User: An aspartate at the end of a helix on the bacterial CdiI immunity protein domain-containing protein faces a lysine, a histidine and a glutamate of this antibody Fv. How does the Fv sit around it?

Target: MGQKTASPELELCRRVDEVLYYAWDPIGVSWCPAARDEYQAYLPTVLALLQDDVGAPSVAAYLDEVATARMGLEARPEHSLRTAQLLLEWKREIYSRQ

Starting Fv: VH: QVQLQESGPGLVKPSETLSLTCTVSGFLSIFDILHWVRQAPGKGLEWLGVINLKILIDYNTPFTSRLTISVDTSKNQFSLKLSSVTAADTAVYYCARGKALALEHWGQGTLVTVSS VL: EIVLTQSPDFQSVTPKEKVTITCRASQSVVELLHWYQQKPDQSPKLLIKHASKLESGIPSRFSGSGSGTDFTLTINSLEAEDAATYYCQQGLFLPLTFGQGTKLEIK

Reply: That aspartate is D52, where the heavy and light chains meet on a mostly helical site. The heavy chain covers the stretch from Q40 to D52, and the light chain continues to E65. Target residues have no prefix, while H: and L: mark the antibody chains, each numbered sequentially. All structures and outcomes here are computational predictions, not experimental measurements.

User: What does H:I30F do in CDR-H1?

Reply: It scores level with the starting design, which remains the incumbent, the best so far and the base for the next variant. Isoleucine rests against L10 and C13, while phenylalanine keeps only C13. The ring apparently offers no advantage on this patch.

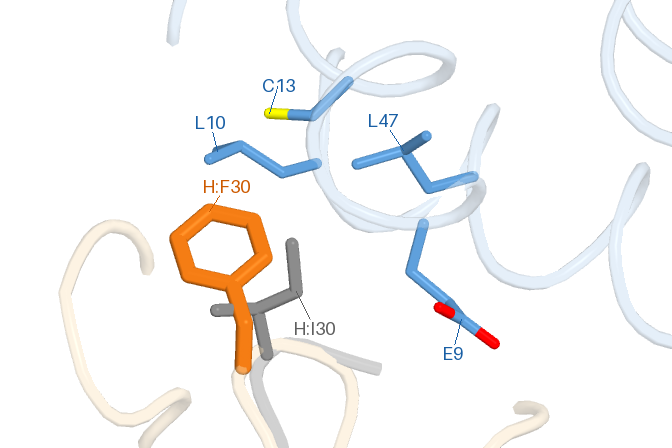
H:I30F near E9, L10, C13 and L47, with the old side chain gray, the new one orange and target residues blue. The close-ups each come from a single predicted structure, whose polar contacts are dashed; the text goes by what most predictions agree on, which may be fewer bonds.

User: And H:A100W, in CDR-H3?

Reply: This variant scores below the incumbent. Alanine sits against D52, and with tryptophan the complex has no reliable predicted arrangement. A bulky indole probably does not fit where a methyl group does.

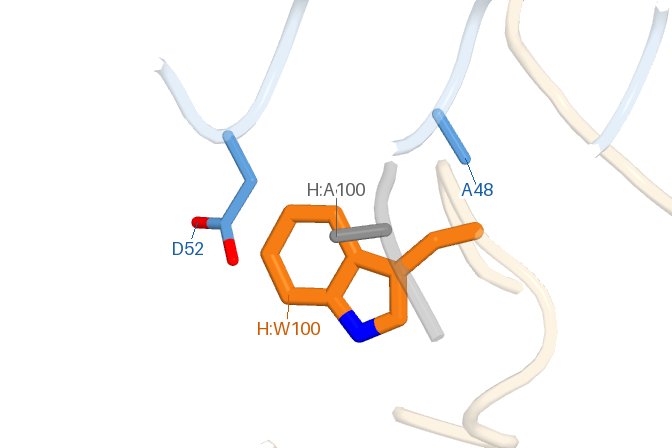
H:A100W beside A48 and D52.

User: How does L:Q27H fare in CDR-L1?

Reply: About the same as the incumbent. Glutamine only grazes E65, and histidine makes no lasting contact, so the position seems too peripheral for this swap to matter.

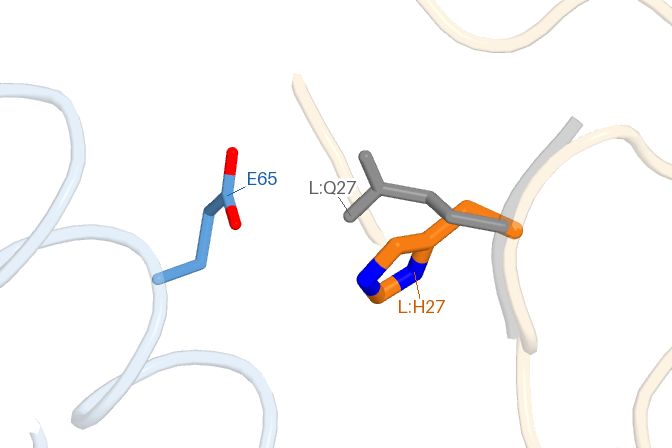
L:Q27H shown with E65.

User: What about L:L92F in CDR-L3?

Reply: It scores below the incumbent. Leucine nestles against Y62, but the phenylalanine variant cannot be placed with confidence. Both side chains are hydrophobic, which suggests that size or shape matters too.

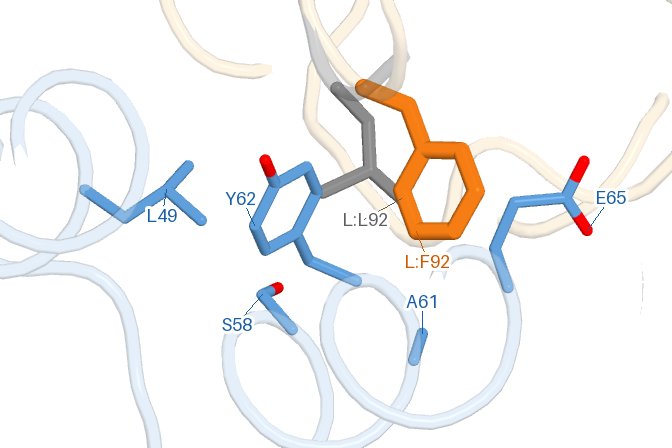
L:L92F laid onto the earlier design's pose, with L49, S58, A61, Y62 and E65.

User: What happens with L:E31S in CDR-L1?

Reply: The swap scores below the incumbent. Glutamate hydrogen-bonds to S58, and with serine the docking becomes uncertain. Serine can form hydrogen bonds too, but it may be too short to reach this partner.

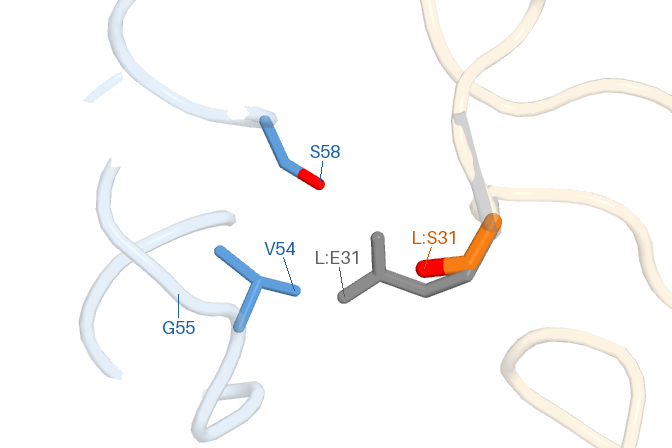
L:E31S overlaid on the earlier pose, near V54, G55 and S58.

User: And next door, L:V30S?

Reply: That also scores below the incumbent. Valine lightly brushes P57, S58 and A61, while the serine variant has no dependable pose. Such faint contacts explain little, though valine may supply nonpolar cover or help shape CDR-L1.

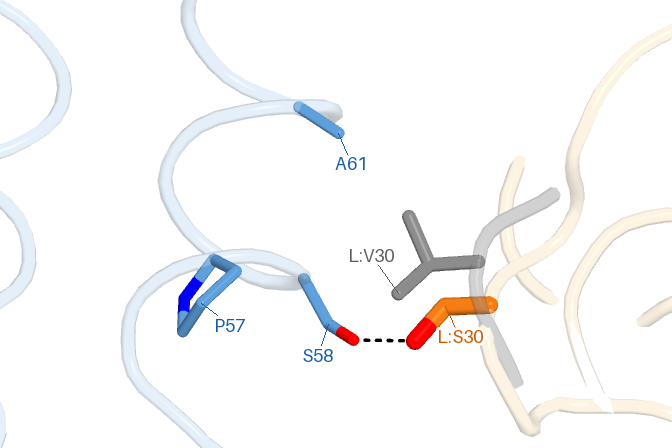
L:V30S with P57, S58 and A61.

User: How does L:L32I compare, in the same loop?

Reply: It scores on a par with the incumbent. Leucine leans on V54, whereas isoleucine leans on target L49. One hydrophobic contact replaces another, apparently an even trade, and leucine stays.

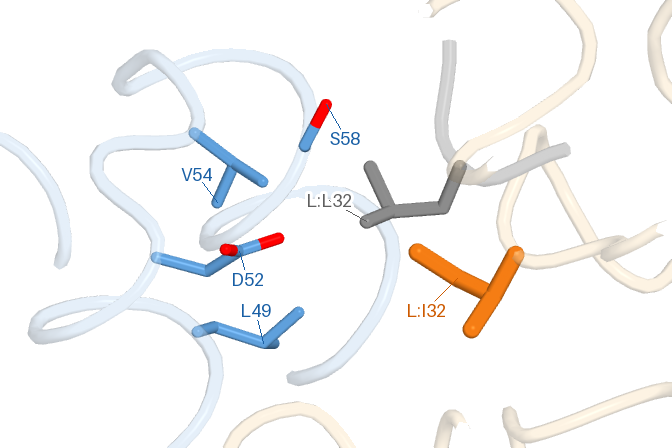
L:L32I among target residues L49, D52, V54 and S58.

User: What does H:D58S do in CDR-H2?

Reply: The result is essentially unchanged. Aspartate forms a salt bridge with R70, and serine has no stable contact with the target. The bridge may earn little more than it costs to pull both charges away from water.

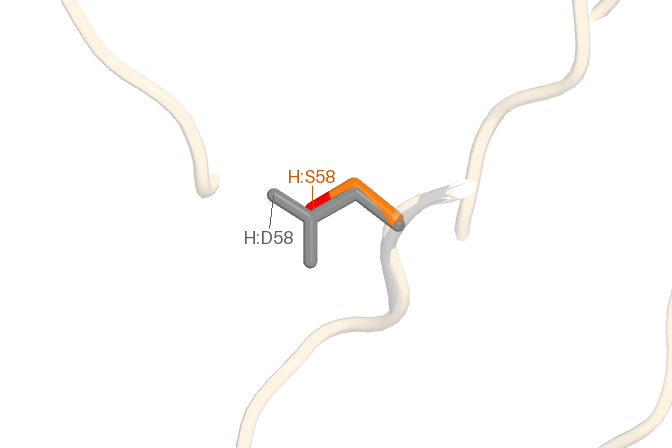
H:D58S, with the old binder laid onto the new pose.

User: And L:H50D, in CDR-L2?

Reply: This one scores far below the incumbent. Histidine lies against D52 and hydrogen-bonds to it, while the aspartate variant yields no trustworthy pose. The likely cause is that a hydrogen-bond partner gives way to a negative charge, which D52 would repel.

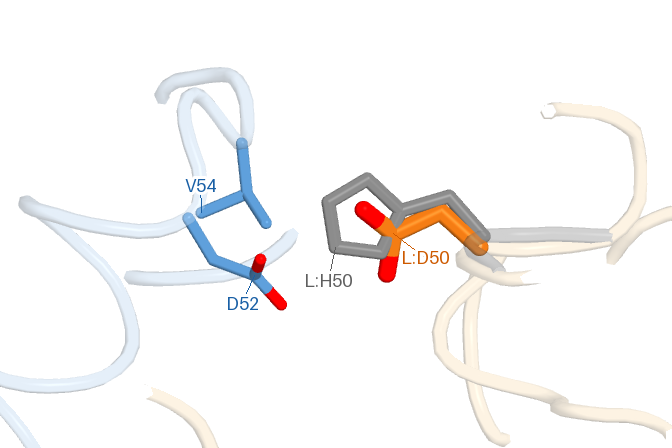
L:H50D placed on the earlier pose, beside D52 and V54.

User: What about the framework swap L:K49H?

Reply: It too scores far below the incumbent. Lysine makes a salt bridge with D52, and with histidine the Fv's placement is unresolved. Histidine is shorter and mostly uncharged at neutral pH, so it probably cannot replace that bridge. Framework residues can be part of an interface.

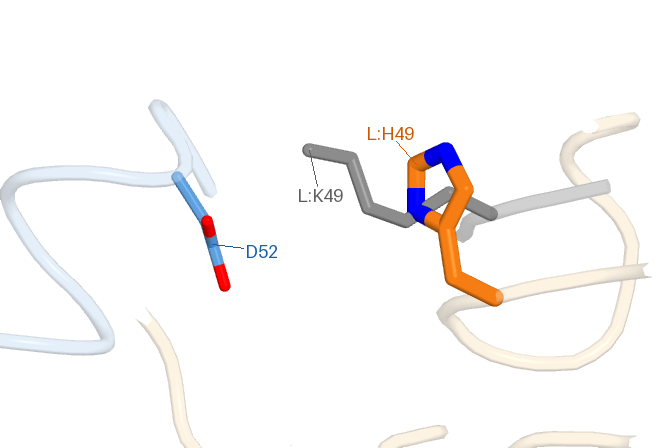
L:K49H next to D52.

User: How does L:L92D fare in CDR-L3?

Reply: The variant scores far below the incumbent. Where leucine meets Y62, aspartate leaves no convincing model of the complex. Burying a charge against an aromatic ring is generally costly, which could explain why this swap fares worse than phenylalanine.

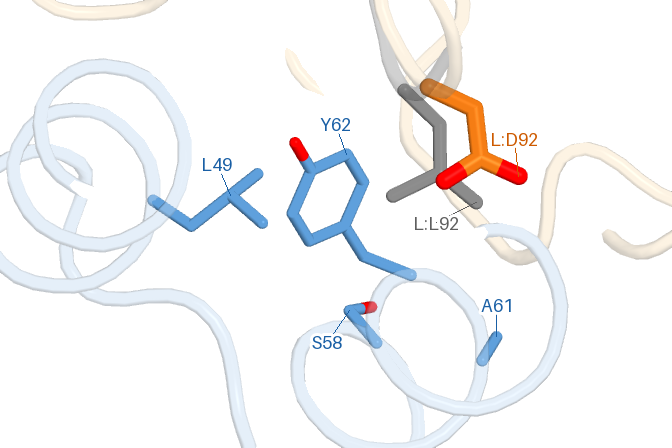
L:L92D superposed on the earlier pose, with L49, S58, A61 and Y62.

User: What does H:A100V give in CDR-H3?

Reply: It scores below the incumbent. Alanine's contact with D52 has no clear counterpart, because the valine variant's pose is uncertain. Taken with tryptophan, this suggests that even a modest increase in bulk is unwelcome.

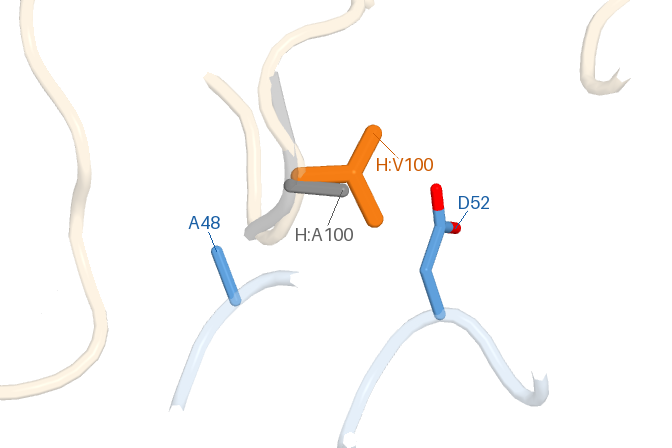
H:A100V set on the earlier pose, near A48 and D52.

User: And H:I33D, in CDR-H1?

Reply: It scores far above the incumbent and takes its place. Isoleucine skims P44 and A48, and aspartate only skims T45, but the whole pose shifts. H:A100 now settles against A48 and L49, and L:V30 against P57. Meanwhile H:F31 lets go of E9 and Q51, and H:L56 of P44. The gain plausibly comes from this reseating, since the aspartate's own contact is too light to explain it.

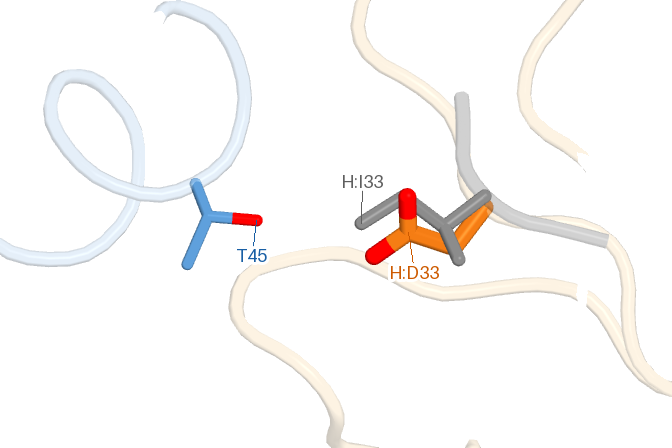
H:I33D near T45, with the old binder laid onto the new pose.

User: What happens with H:F31T in the same loop?

Reply: This scores above the incumbent, so it is carried forward along with H:I33D. Phenylalanine contacts C13, P44 and L47, while threonine fits against L47 and A48. In CDR-H2, H:N52 gains a hydrogen bond to the A41 backbone and contact with P44, and H:L56 meets A41. The smaller side chain may let the neighboring loop sit more snugly on the helix.

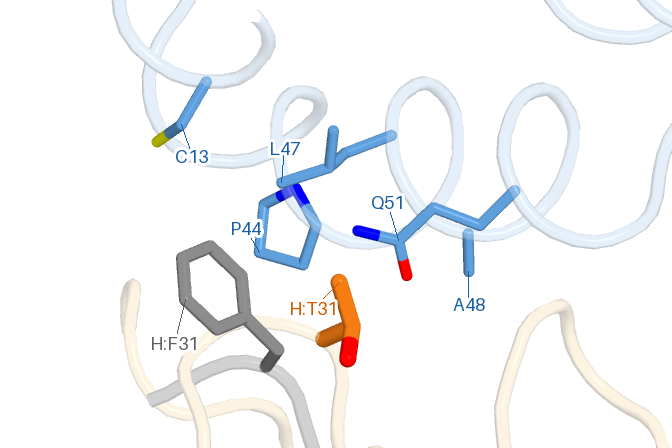
H:F31T with C13, P44, L47, A48 and Q51.

User: How does H:D33N compare?

Reply: It scores far below the incumbent. Aspartate's faint touch on T45 becomes a faint touch on A48, and the pose moves. H:I30 picks up E9 and L10, H:T31 trades A48 for E9, and H:N52 loses both its A41 hydrogen bond and P44. Asparagine is nearly the same shape as aspartate but neutral, as isoleucine is, so the charge seems to matter. The contacts do not reveal why.

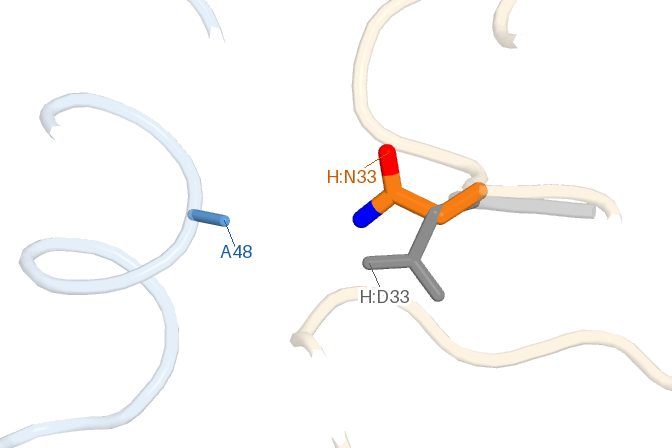
H:D33N near A48, with the old binder overlaid on the new pose.

User: What about H:A100T in CDR-H3?

Reply: Threonine scores far below the incumbent. It touches A48 and L49 just as alanine does, yet H:N52 loses its hold on A41 and P44, and H:K54 loses Q40. The extra bulk may prop the heavy chain away from the helix, consistent with the valine and tryptophan results.

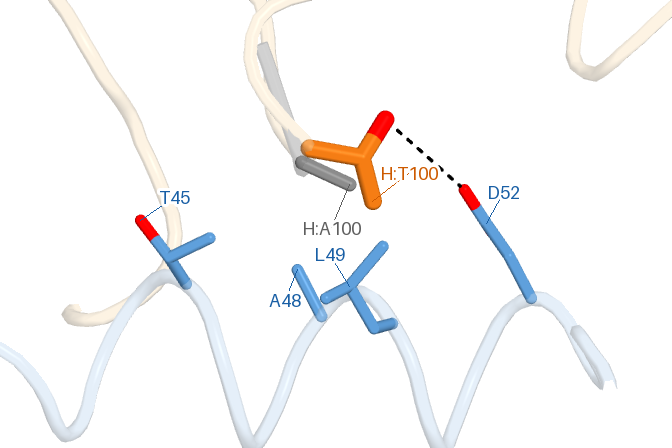
H:A100T among T45, A48, L49 and D52.

User: And H:I57L, in CDR-H2?

Reply: It scores about even with the incumbent, which stays. The isoleucine's backbone hydrogen-bonds to R70, whereas leucine only brushes that residue, and H:K54 loses contact with A41. As with H:D58S, loosening the grip on R70 appears to cost little.

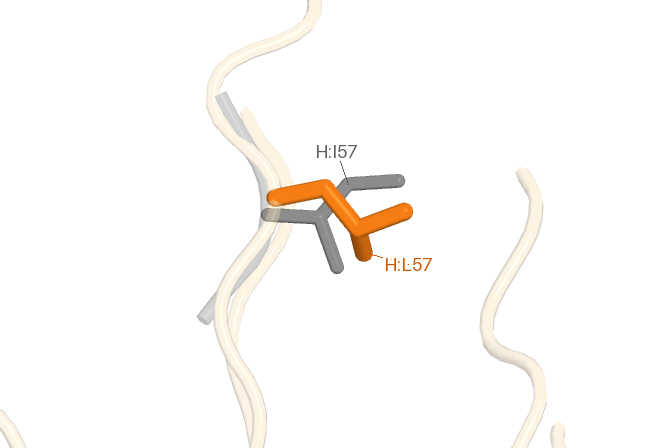
A close-up of H:I57L.

User: What does L:F93H do in CDR-L3?

Reply: The variant roughly ties with the incumbent and is not kept. Phenylalanine lies against E65, and histidine preserves that contact while adding a hydrogen bond to it. The bond may simply offset the loss of hydrophobic surface.

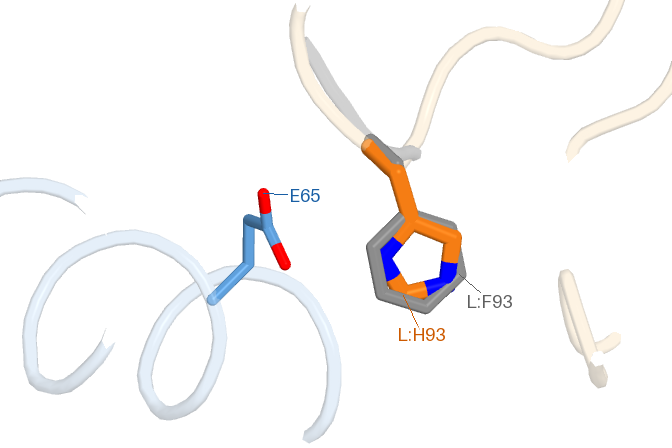
L:F93H beside E65.

User: Which design is best overall?

Reply: The one carrying H:I33D and H:F31T. It scores far above the starting design, and its interface is predicted with confidence.

Its sequence: VH: QVQLQESGPGLVKPSETLSLTCTVSGFLSITDDLHWVRQAPGKGLEWLGVINLKILIDYNTPFTSRLTISVDTSKNQFSLKLSSVTAADTAVYYCARGKALALEHWGQGTLVTVSS VL: EIVLTQSPDFQSVTPKEKVTITCRASQSVVELLHWYQQKPDQSPKLLIKHASKLESGIPSRFSGSGSGTDFTLTINSLEAEDAATYYCQQGLFLPLTFGQGTKLEIK

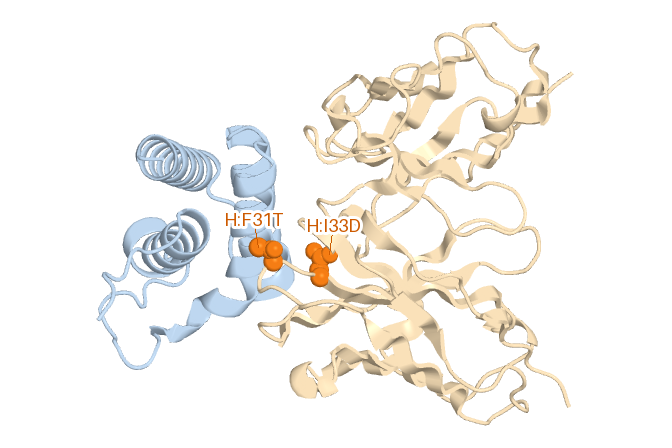
The whole final complex, with the target pale blue, the binder pale orange and the changed side chains H:D33 and H:T31 as orange spheres.

User: So what does this target want from a binder?

Reply: Around D52, the predictions favor a positive charge and a hydrogen-bond partner, supplied by L:K49 and L:H50. Histidine in place of that lysine, or an acid in place of that histidine, is heavily penalized. Further along the light chain, they favor the long reach of L:E31 toward S58, a nonpolar L:V30 by P57, and leucine at L:L92 against A61 and Y62, where a ring does worse and a negative charge much worse.

On the heavy chain, they favor compact side chains facing the helix from Q40 to D52. That means alanine at H:A100 against A48 and L49, where every larger residue tried scores lower, and threonine over phenylalanine at H:T31. At H:D33 they strongly prefer aspartate to isoleucine or asparagine, despite its slight contact. In the best model, this combination goes with a hydrogen bond from H:N52 to the A41 backbone.

The contacts with R70 and E65 look more forgiving, as do the hydrophobic swaps at H:I30 and L:L32. For predicted binding, the main things to avoid are disturbing the partners of D52, placing an acid against Y62, removing the charge of H:D33 and adding bulk at H:A100.